# Nanobody substitutions against a C_GCAxxG_C_C family protein

The target was a C_GCAxxG_C_C family protein from an Oscillospiraceae bacterium.

Target sequence: MNRCEKAVKNHEKGYNCAQAVACVFADKLGYSDDELFRLTEAFGGGMGGTQGVCGAVSAMVVVVGGINSYGLDKLPETNKKVSYGFARDLMEKFQNRIGTILCSDIKSKKLCSCDRCIEEAVKILEEFIGEE

Starting nanobody, numbered sequentially along the chain: DVQLVESGGGLVQAGGSLGLSCAASGTISSLNLMGWYRQAPGKQREMVATSLVSGMTYYADSAKGRFTISRDNAKNTVYLQMNSLKPEDTAVYYCNYVDFSGGRSVDEYWGQGTQVTVSS

Co-folded model of the target and the binder:
Amino acid sequence: MNRCEKAVKNHEKGYNCAQAVACVFADKLGYSDDELFRLTEAFGGGMGGTQGVCGAVSAMVVVVGGINSYGLDKLPETNKKVSYGFARDLMEKFQNRIGTILCSDIKSKKLCSCDRCIEEAVKILEEFIGEE
Amino acid sequence: DVQLVESGGGLVQAGGSLGLSCAASGTISSLNLMGWYRQAPGKQREMVATSLVSGMTYYADSAKGRFTISRDNAKNTVYLQMNSLKPEDTAVYYCNYVDFSGGRSVDEYWGQGTQVTVSS
């Protein structure tokens, strides 16, 4: 089962969009599925249910940061500017493909299903890590 | 372990161009950054450009529009094409390899450095 199929299946089981996207990259981050599930839970509903940034987009940002961060042990050395640049580029790709990064816009303009948002975020992340 | 072999440095006049390359060998991870840093005399080492294994790139502001990073994953080699060189680009240029495939651990490797000197 590929990452898109697994993410959509997990969403059907009750994962929210952020959990569904993030958890299928657990192996790249060195976290368990449960750790990512718990950490990303409140990004649902456009960040705490406020209909802000889409949970699928928030998960892309989490995954980018988790992959690219040098961690605490390297301070003051940091990869944060690279992480910001990559996250911005991926958010822009999502914006271009879906039409928005906002949960409120997706719902009010009926731009896509939650499953489509999940699938697109997973595809963008797979392009990012070179595993299309 | 990863070993990095840099080449391409030298003396060039202002406005000129220079190409750097860096070949990585050893235990090559499936998810890595390869890129270039530089250190001018009396200054801290600074990032110039970096490329993820997927080909996604990031450039420092000083490099945008003048420098191009590329990579050949079959050869595990990263390239930096430097155009419109200025005397302030004079520095030792270091290849950097960062291994992310261990999850939450990060292993960094550095080349020996290659001198780039831009004469006015």
């Amino acid at each position: 089962m590929n990452r898109c199929e697994k993410a959509v299946k997990n969403h059907e089981k009750g994962y929210n969009c952020a959990q569904a996207v993030a958890c299928v990259f657990a192996d790249k981050l060195g976290y368990s599925d449960d750790e990512l599930f718990r950490l990303t839970e409140a990004f649902g509903g456009g960040m705490g249910g406020t209909q802000g940034v889409c949970g699928a987009v928030s998960a892309m940002v989490v995954v980018v940061g988790g992959i690219n961060s040098y961690g605490l042990d390297k301070l003051p050395e940091t990869n944060k500017k690279v992480s910001y640049g990559f996250a911005r580029d991926l958010m822009e790709k999502f914006q271009n493909r879906i039409g928005t990064i906002l949960c409120s816009d997706i719902k009010s303009k009926k731009l896509c299903s939650c499953d489509r948002c999940i699938e697109e975020a997973v595809k963008i992340l797979e392009e990012f890590i070179g595993e299309e | 372990d990863v070993q990095l072999v840099e080449s391409g440095g030298g003396l060039v006049q202002a406005g000129g161009s220079l190409g750097l390359s860096c070949a990585a060998s050893g235990t090559i991870s499936s998810l890595n950054l390869m890129g270039w840093y530089r250190q001018a005399p009396g200054k801290q080492r600074e990032m110039v450009a970096t490329s993820l294994v997927s080909g996604m790139t990031y450039y420092a502001d000083s490099a945008k529009g003048r420098f191009t990073i590329s990579r050949d994953n079959a050869k595990n080699t990263v390239y930096l094409q430097m155009n419109s060189l200025k005397p302030e680009d004079t520095a030792v240029y270091y290849c950097n390899y960062v291994d992310f495939s261990g999850g939450r651990s990060v292993d960094e490797y550095w080349g020996q450095g290659t001198q780039v000197t831009v004469s006015s």

All structures and binding effects described here were predicted computationally, and none was measured in an experiment.

Step 1. The nanobody received phenylalanine in place of Leu31, glutamine in place of Leu33, isoleucine in place of Ser54 and arginine in place of Tyr58. On the target, Leu31 had touched Ile67 and Ile129, Leu33 had met Phe86, Ser54 had hydrogen-bonded to the Phe128 backbone, and Tyr58 had covered Lys81, Val82 and Gly85. The variant greatly underperformed the starting design in silico and had no reliable pose. Isoleucine's lack of a hydroxyl may have contributed.

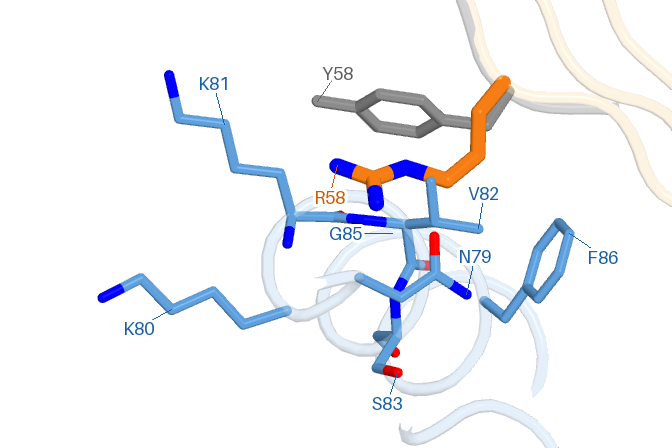
Arginine (orange) in place of Tyr58 (gray), overlaid on the earlier pose near target Lys81 and Val82 (blue). Here and below, any dashes link polar atoms that lie close in one sampled model; a bond that most other predictions lack is treated as absent in the text.

Step 2. The substitutions were isoleucine in place of Leu31, arginine in place of Leu52, alanine in place of Met56 and arginine in place of Glu108. Leu52 and Met56 had rested against target Phe86 and Phe128, with Glu108 near target Glu77. The result was far inferior by the score, its placement uncertain. Disrupting hydrophobic packing perhaps outweighed any relief of charge repulsion.

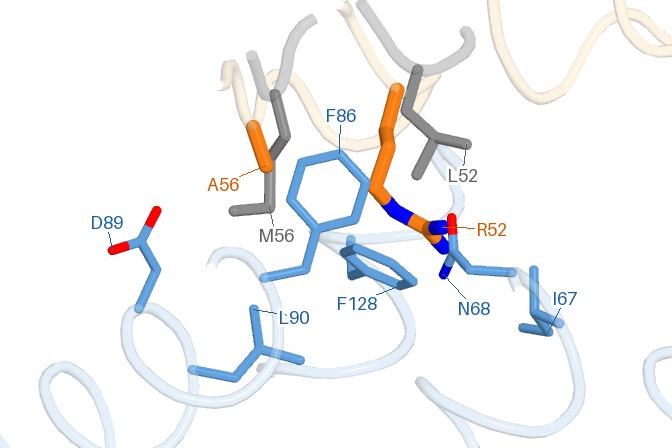
Alanine in place of Met56 and arginine in place of Leu52, overlaid near target Phe86 and Phe128.

Step 3. Tyrosine went in place of Leu31, arginine in place of Leu33, serine in place of Tyr58 and isoleucine in place of Asn96, which had grazed target Tyr70. The set was predicted to destabilize the complex severely. No dependable pose emerged, but charge beside target Phe86 was a plausible liability.

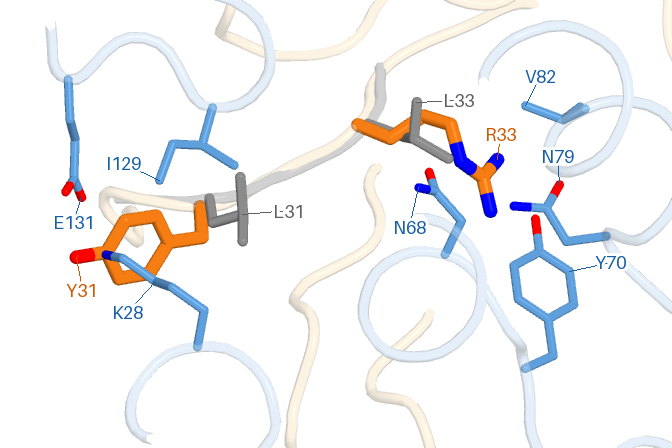
Tyrosine in place of Leu31 and arginine in place of Leu33, overlaid near target Ile129 and Val82.

Step 4. This step put threonine in place of Leu31, lysine in place of Leu33, leucine in place of Tyr58 and asparagine in place of Phe100, whose ring had contacted target Ile67, Asn68 and Tyr70. It underperformed heavily in silico and could not be placed reliably, possibly because it gave up too much nonpolar surface.

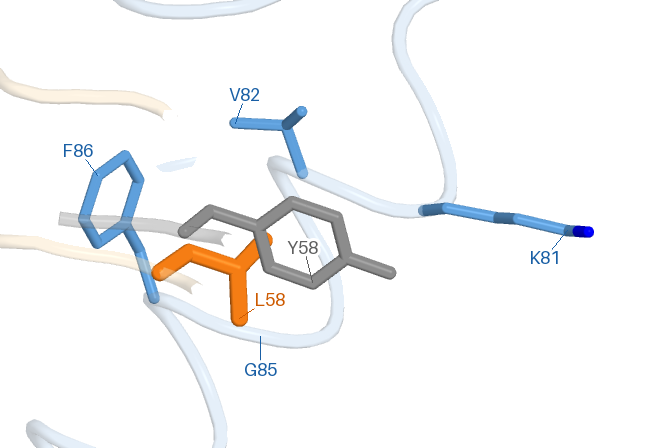
Leucine in place of Tyr58, with target Lys81, Val82 and Gly85.

Step 5. Tyrosine was introduced in place of both Leu31 and Phe100, each a neighbor of target Ile67. By the score, the pair was far inferior to the running best. New contacts were unresolved, though added bulk or hydroxyl groups may have fitted poorly.

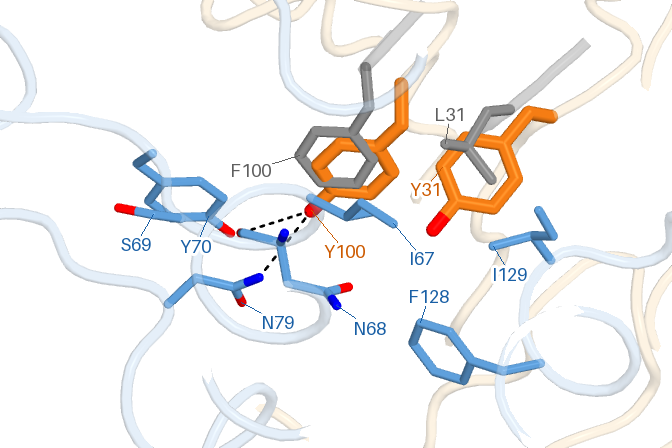
Tyrosines in place of Leu31 and Phe100, with target Ile67, Asn68 and Ile129.

Step 6. The binder took leucine in place of Val53, which had brushed target Ile129, and tyrosine in place of Arg104, which had leaned on target Tyr31. Strong destabilization was predicted. There was no trustworthy pose to explain it.

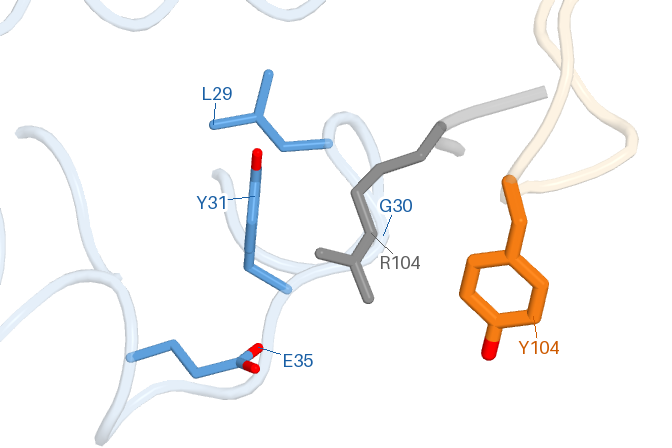
Tyrosine in place of Arg104, overlaid near target Tyr31 and Glu35.

Step 7. Glycine in place of Ser30, a marginal neighbor of target Lys28, accompanied aspartate in place of Phe100. This variant was far inferior by the score, and its binding mode was unclear. A small carboxylate probably could not replace the ring against target Ile67 and Tyr70.

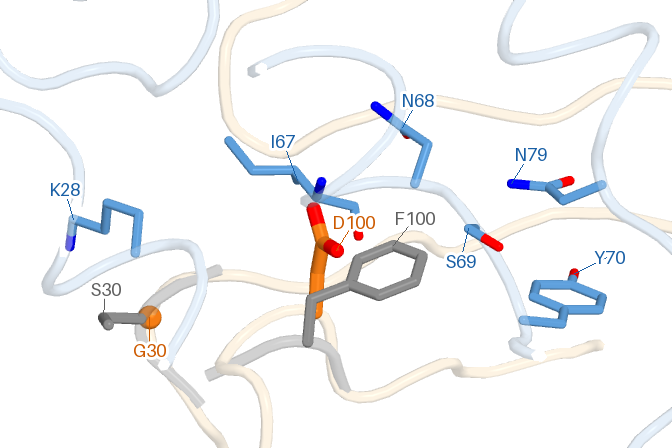
Aspartate in place of Phe100 and glycine in place of Ser30, overlaid near target Tyr70 and Lys28.

Step 8. Phenylalanine went in place of Met56, which had touched target Phe86, Asp89, Leu90 and Phe128, and tyrosine in place of Phe100. The pair outperformed the starting design in silico and became the running best. Phe56 kept those contacts and added target Lys93, while Tyr100 traded packing against target Tyr70 for hydrogen bonds to target Asn68 and Asn79. Either could have helped, despite Leu31 and Ser54 each losing some packing. Tolerance of Tyr100 here suggested that Tyr31 had been the problem in step 5.

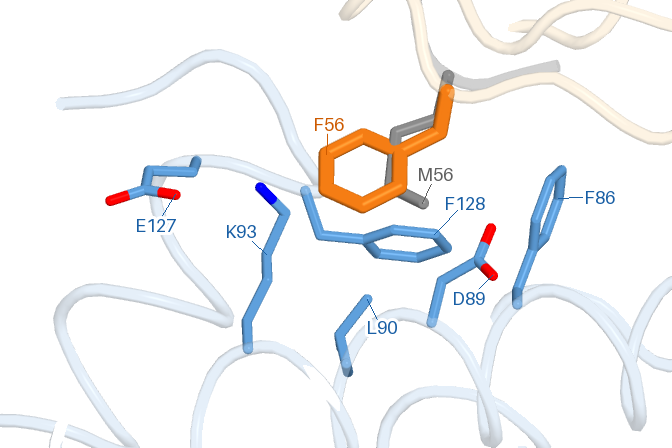
Phenylalanine in place of Met56, with target Phe86, Lys93 and Phe128.

Step 9. Phenylalanine went in place of both Leu52, then touching target Phe128, and the hydrogen-bonding Tyr100. Glycine in place of Ser29 and arginine in place of Gly102 altered positions without steady contacts. The combination was superior by the score and was carried forward. Phe52 reached target Ile67, Phe86 and Phe128, and Phe100 regained target Tyr70, while Gly29 and Arg102 stayed unengaged. Broader aromatic packing may have outweighed losing the hydrogen bonds and a salt bridge from Arg104 to target Glu35.

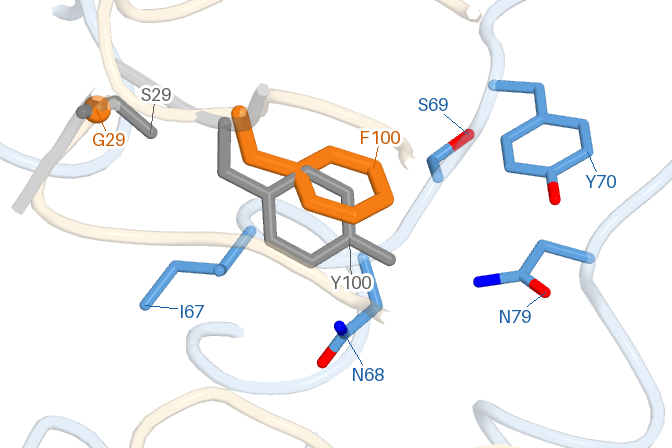
Phenylalanine in place of Tyr100 and glycine in place of Ser29, with target Asn68 and Tyr70.

Step 10. The variant had glycine in place of Leu31, by then against target Lys28 and Ile129, proline in place of Ser54, phenylalanine in place of Tyr58 and valine in place of Asn96. It greatly underperformed in silico, with no settled pose. Removing the leucine side chain and the serine hydroxyl were possible causes.

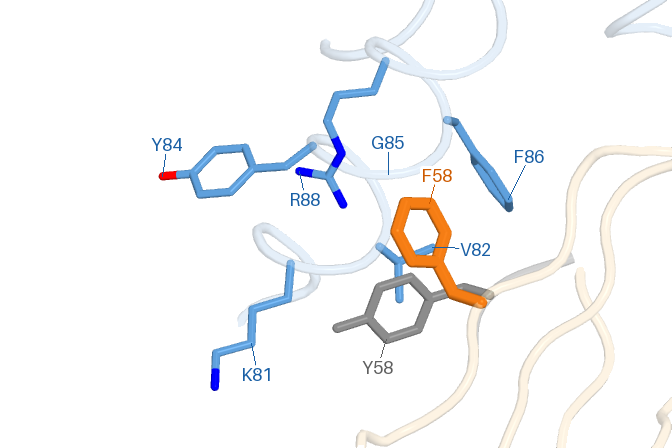
Phenylalanine in place of Tyr58, overlaid near target Lys81 and Val82.

Step 11. Next came arginine in place of Leu31, methionine in place of Leu33, asparagine in place of Tyr58 and isoleucine in place of Val98, which had contacted target Tyr70. These were predicted to destabilize the complex greatly. The pose was uncertain, but polar residues may have been poor partners for target Ile129 and Val82.

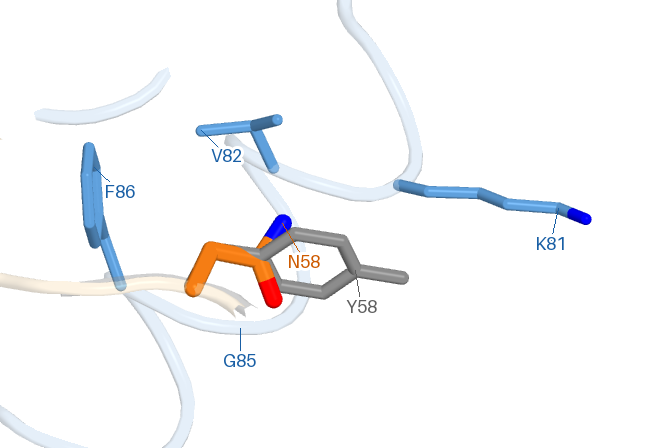
Asparagine in place of Tyr58, overlaid near target Val82 and Gly85.

Step 12. Phenylalanine in place of Leu31 was paired with leucine in place of Gly103, which had skimmed target Lys28, Leu29 and Gly30. The design was far inferior by the score. Phe31 added target Ile67, Leu103 met target Gly30 and Val106 gained target Lys74, but Phe100 lost target Ile67. The new ring may have competed with Phe100 for that surface.

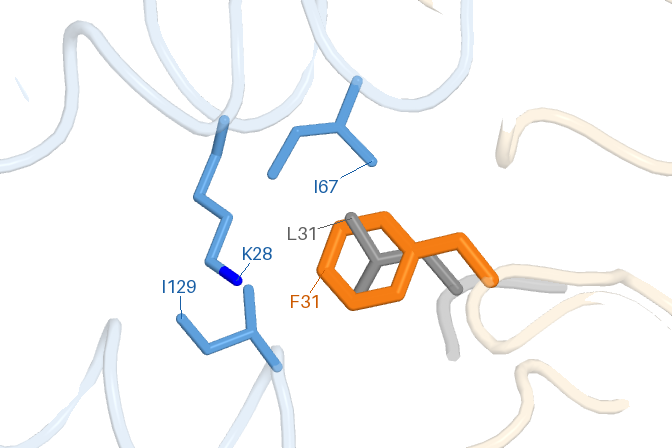
Phenylalanine in place of Leu31, with target Lys28, Ile67 and Ile129.

Step 13. Serine in place of Val53 and proline in place of Gly103 changed glancing contacts, while isoleucine in place of Ser105 and tyrosine in place of Asp107 changed positions without steady ones. Predicted to stabilize the complex, the set became the running best. Of the new residues, only Pro103 engaged the target, at Lys28, Leu29 and Gly30. Leu33 gained target Val82, and Phe52 lost target Ile67. Proline may have stiffened the CDR3 loop, but its effect was not isolated.

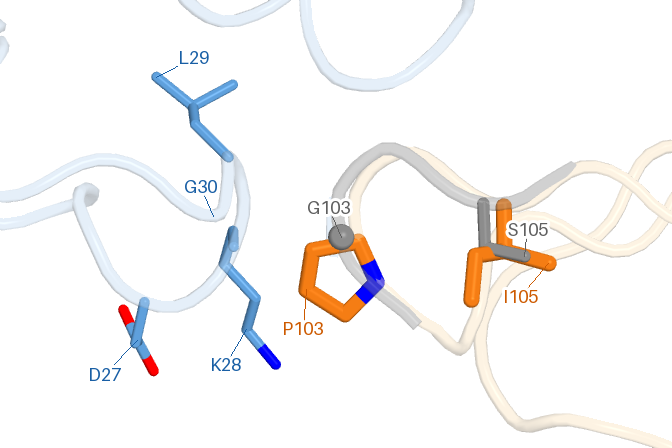
Proline in place of Gly103 and isoleucine in place of Ser105, with target Lys28 through Gly30.

Step 14. Aspartate went in place of Leu33, tyrosine in place of Phe52, lysine in place of Ser54 and histidine in place of Tyr58. Together the old residues had covered target Lys81, Val82, Phe86 and Phe128. The variant underperformed sharply in silico and lacked a credible pose, perhaps because charges suited this largely hydrophobic surface poorly.

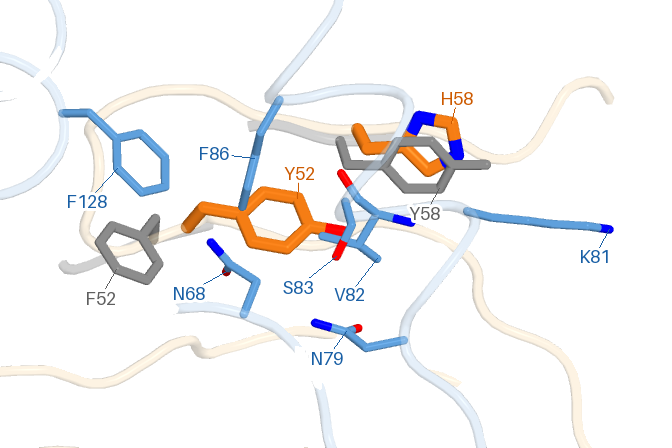
Histidine in place of Tyr58 and tyrosine in place of Phe52, overlaid near target Val82 and Phe86.

Step 15. Valine in place of Thr50, which had touched target Val82, came with glycine in place of Pro103. The result was about level by the score, so the running best stayed. Val50 kept the contact with target Val82 while binder Met47 lost it, Gly103 only grazed the target, and Phe52 regained target Ile67. Proline therefore seemed dispensable, unless valine offset its loss.

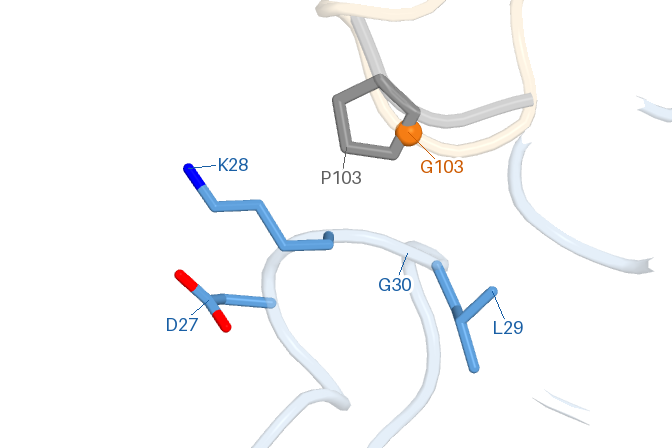
Glycine in place of Pro103, with target Lys28 through Gly30.

Step 16. The binder received tyrosine in place of Phe52, methionine in place of Phe56, glutamine in place of Tyr58 and glutamate in place of Arg104, which had hydrogen-bonded to the target's Gly30 backbone. Severe destabilization was predicted, with no reliable pose. Weaker aromatic packing or repulsion from target Glu35 may have contributed.

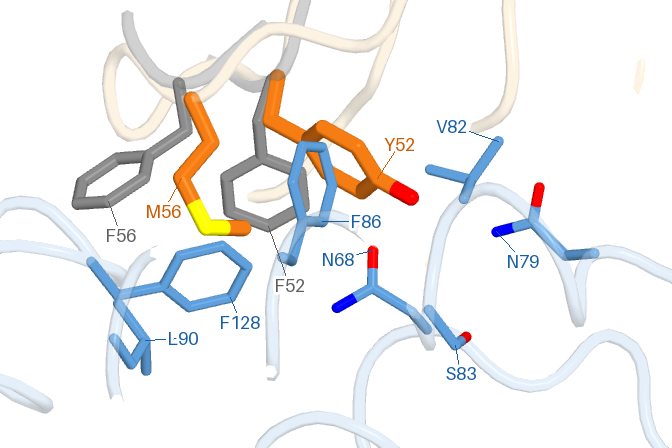
Methionine in place of Phe56 and tyrosine in place of Phe52, overlaid near target Phe86 and Phe128.

The overall best was the design from step 13, far superior to the start by the score. It carried Gly29, Phe52, Ser53, Phe56, Arg102, Pro103, Ile105 and Tyr107.

Final sequence: DVQLVESGGGLVQAGGSLGLSCAASGTIGSLNLMGWYRQAPGKQREMVATSFSSGFTYYADSAKGRFTISRDNAKNTVYLQMNSLKPEDTAVYYCNYVDFSRPRIVYEYWGQGTQVTVSS

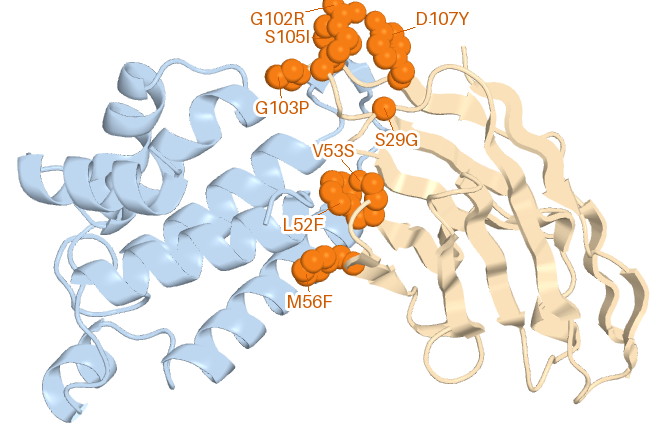
The final complex, with the target pale blue, the binder pale orange and side chains that differ from the start as orange spheres.

The predictions favored a largely hydrophobic binder face, with Phe52 and Phe56 against target Phe86 and Phe128, and an aromatic ring at position 100 against target Ile67 and Asn68. Binder Val98 and Val106 joined Phe100 at target Tyr70. At the edges, the Ser54 hydroxyl and Arg104 supplied modelled hydrogen bonds to the target backbone.

They also favored keeping leucine at binder positions 31 and 33, against target Ile129 and Phe86 respectively, and Tyr58 over target Lys81 and Val82. Every variant that changed one of these fared far worse, although always alongside other substitutions. With the same caveat, the predictions argued against charge at binder positions 33, 52 and 100, and against small side chains at 56 and 100.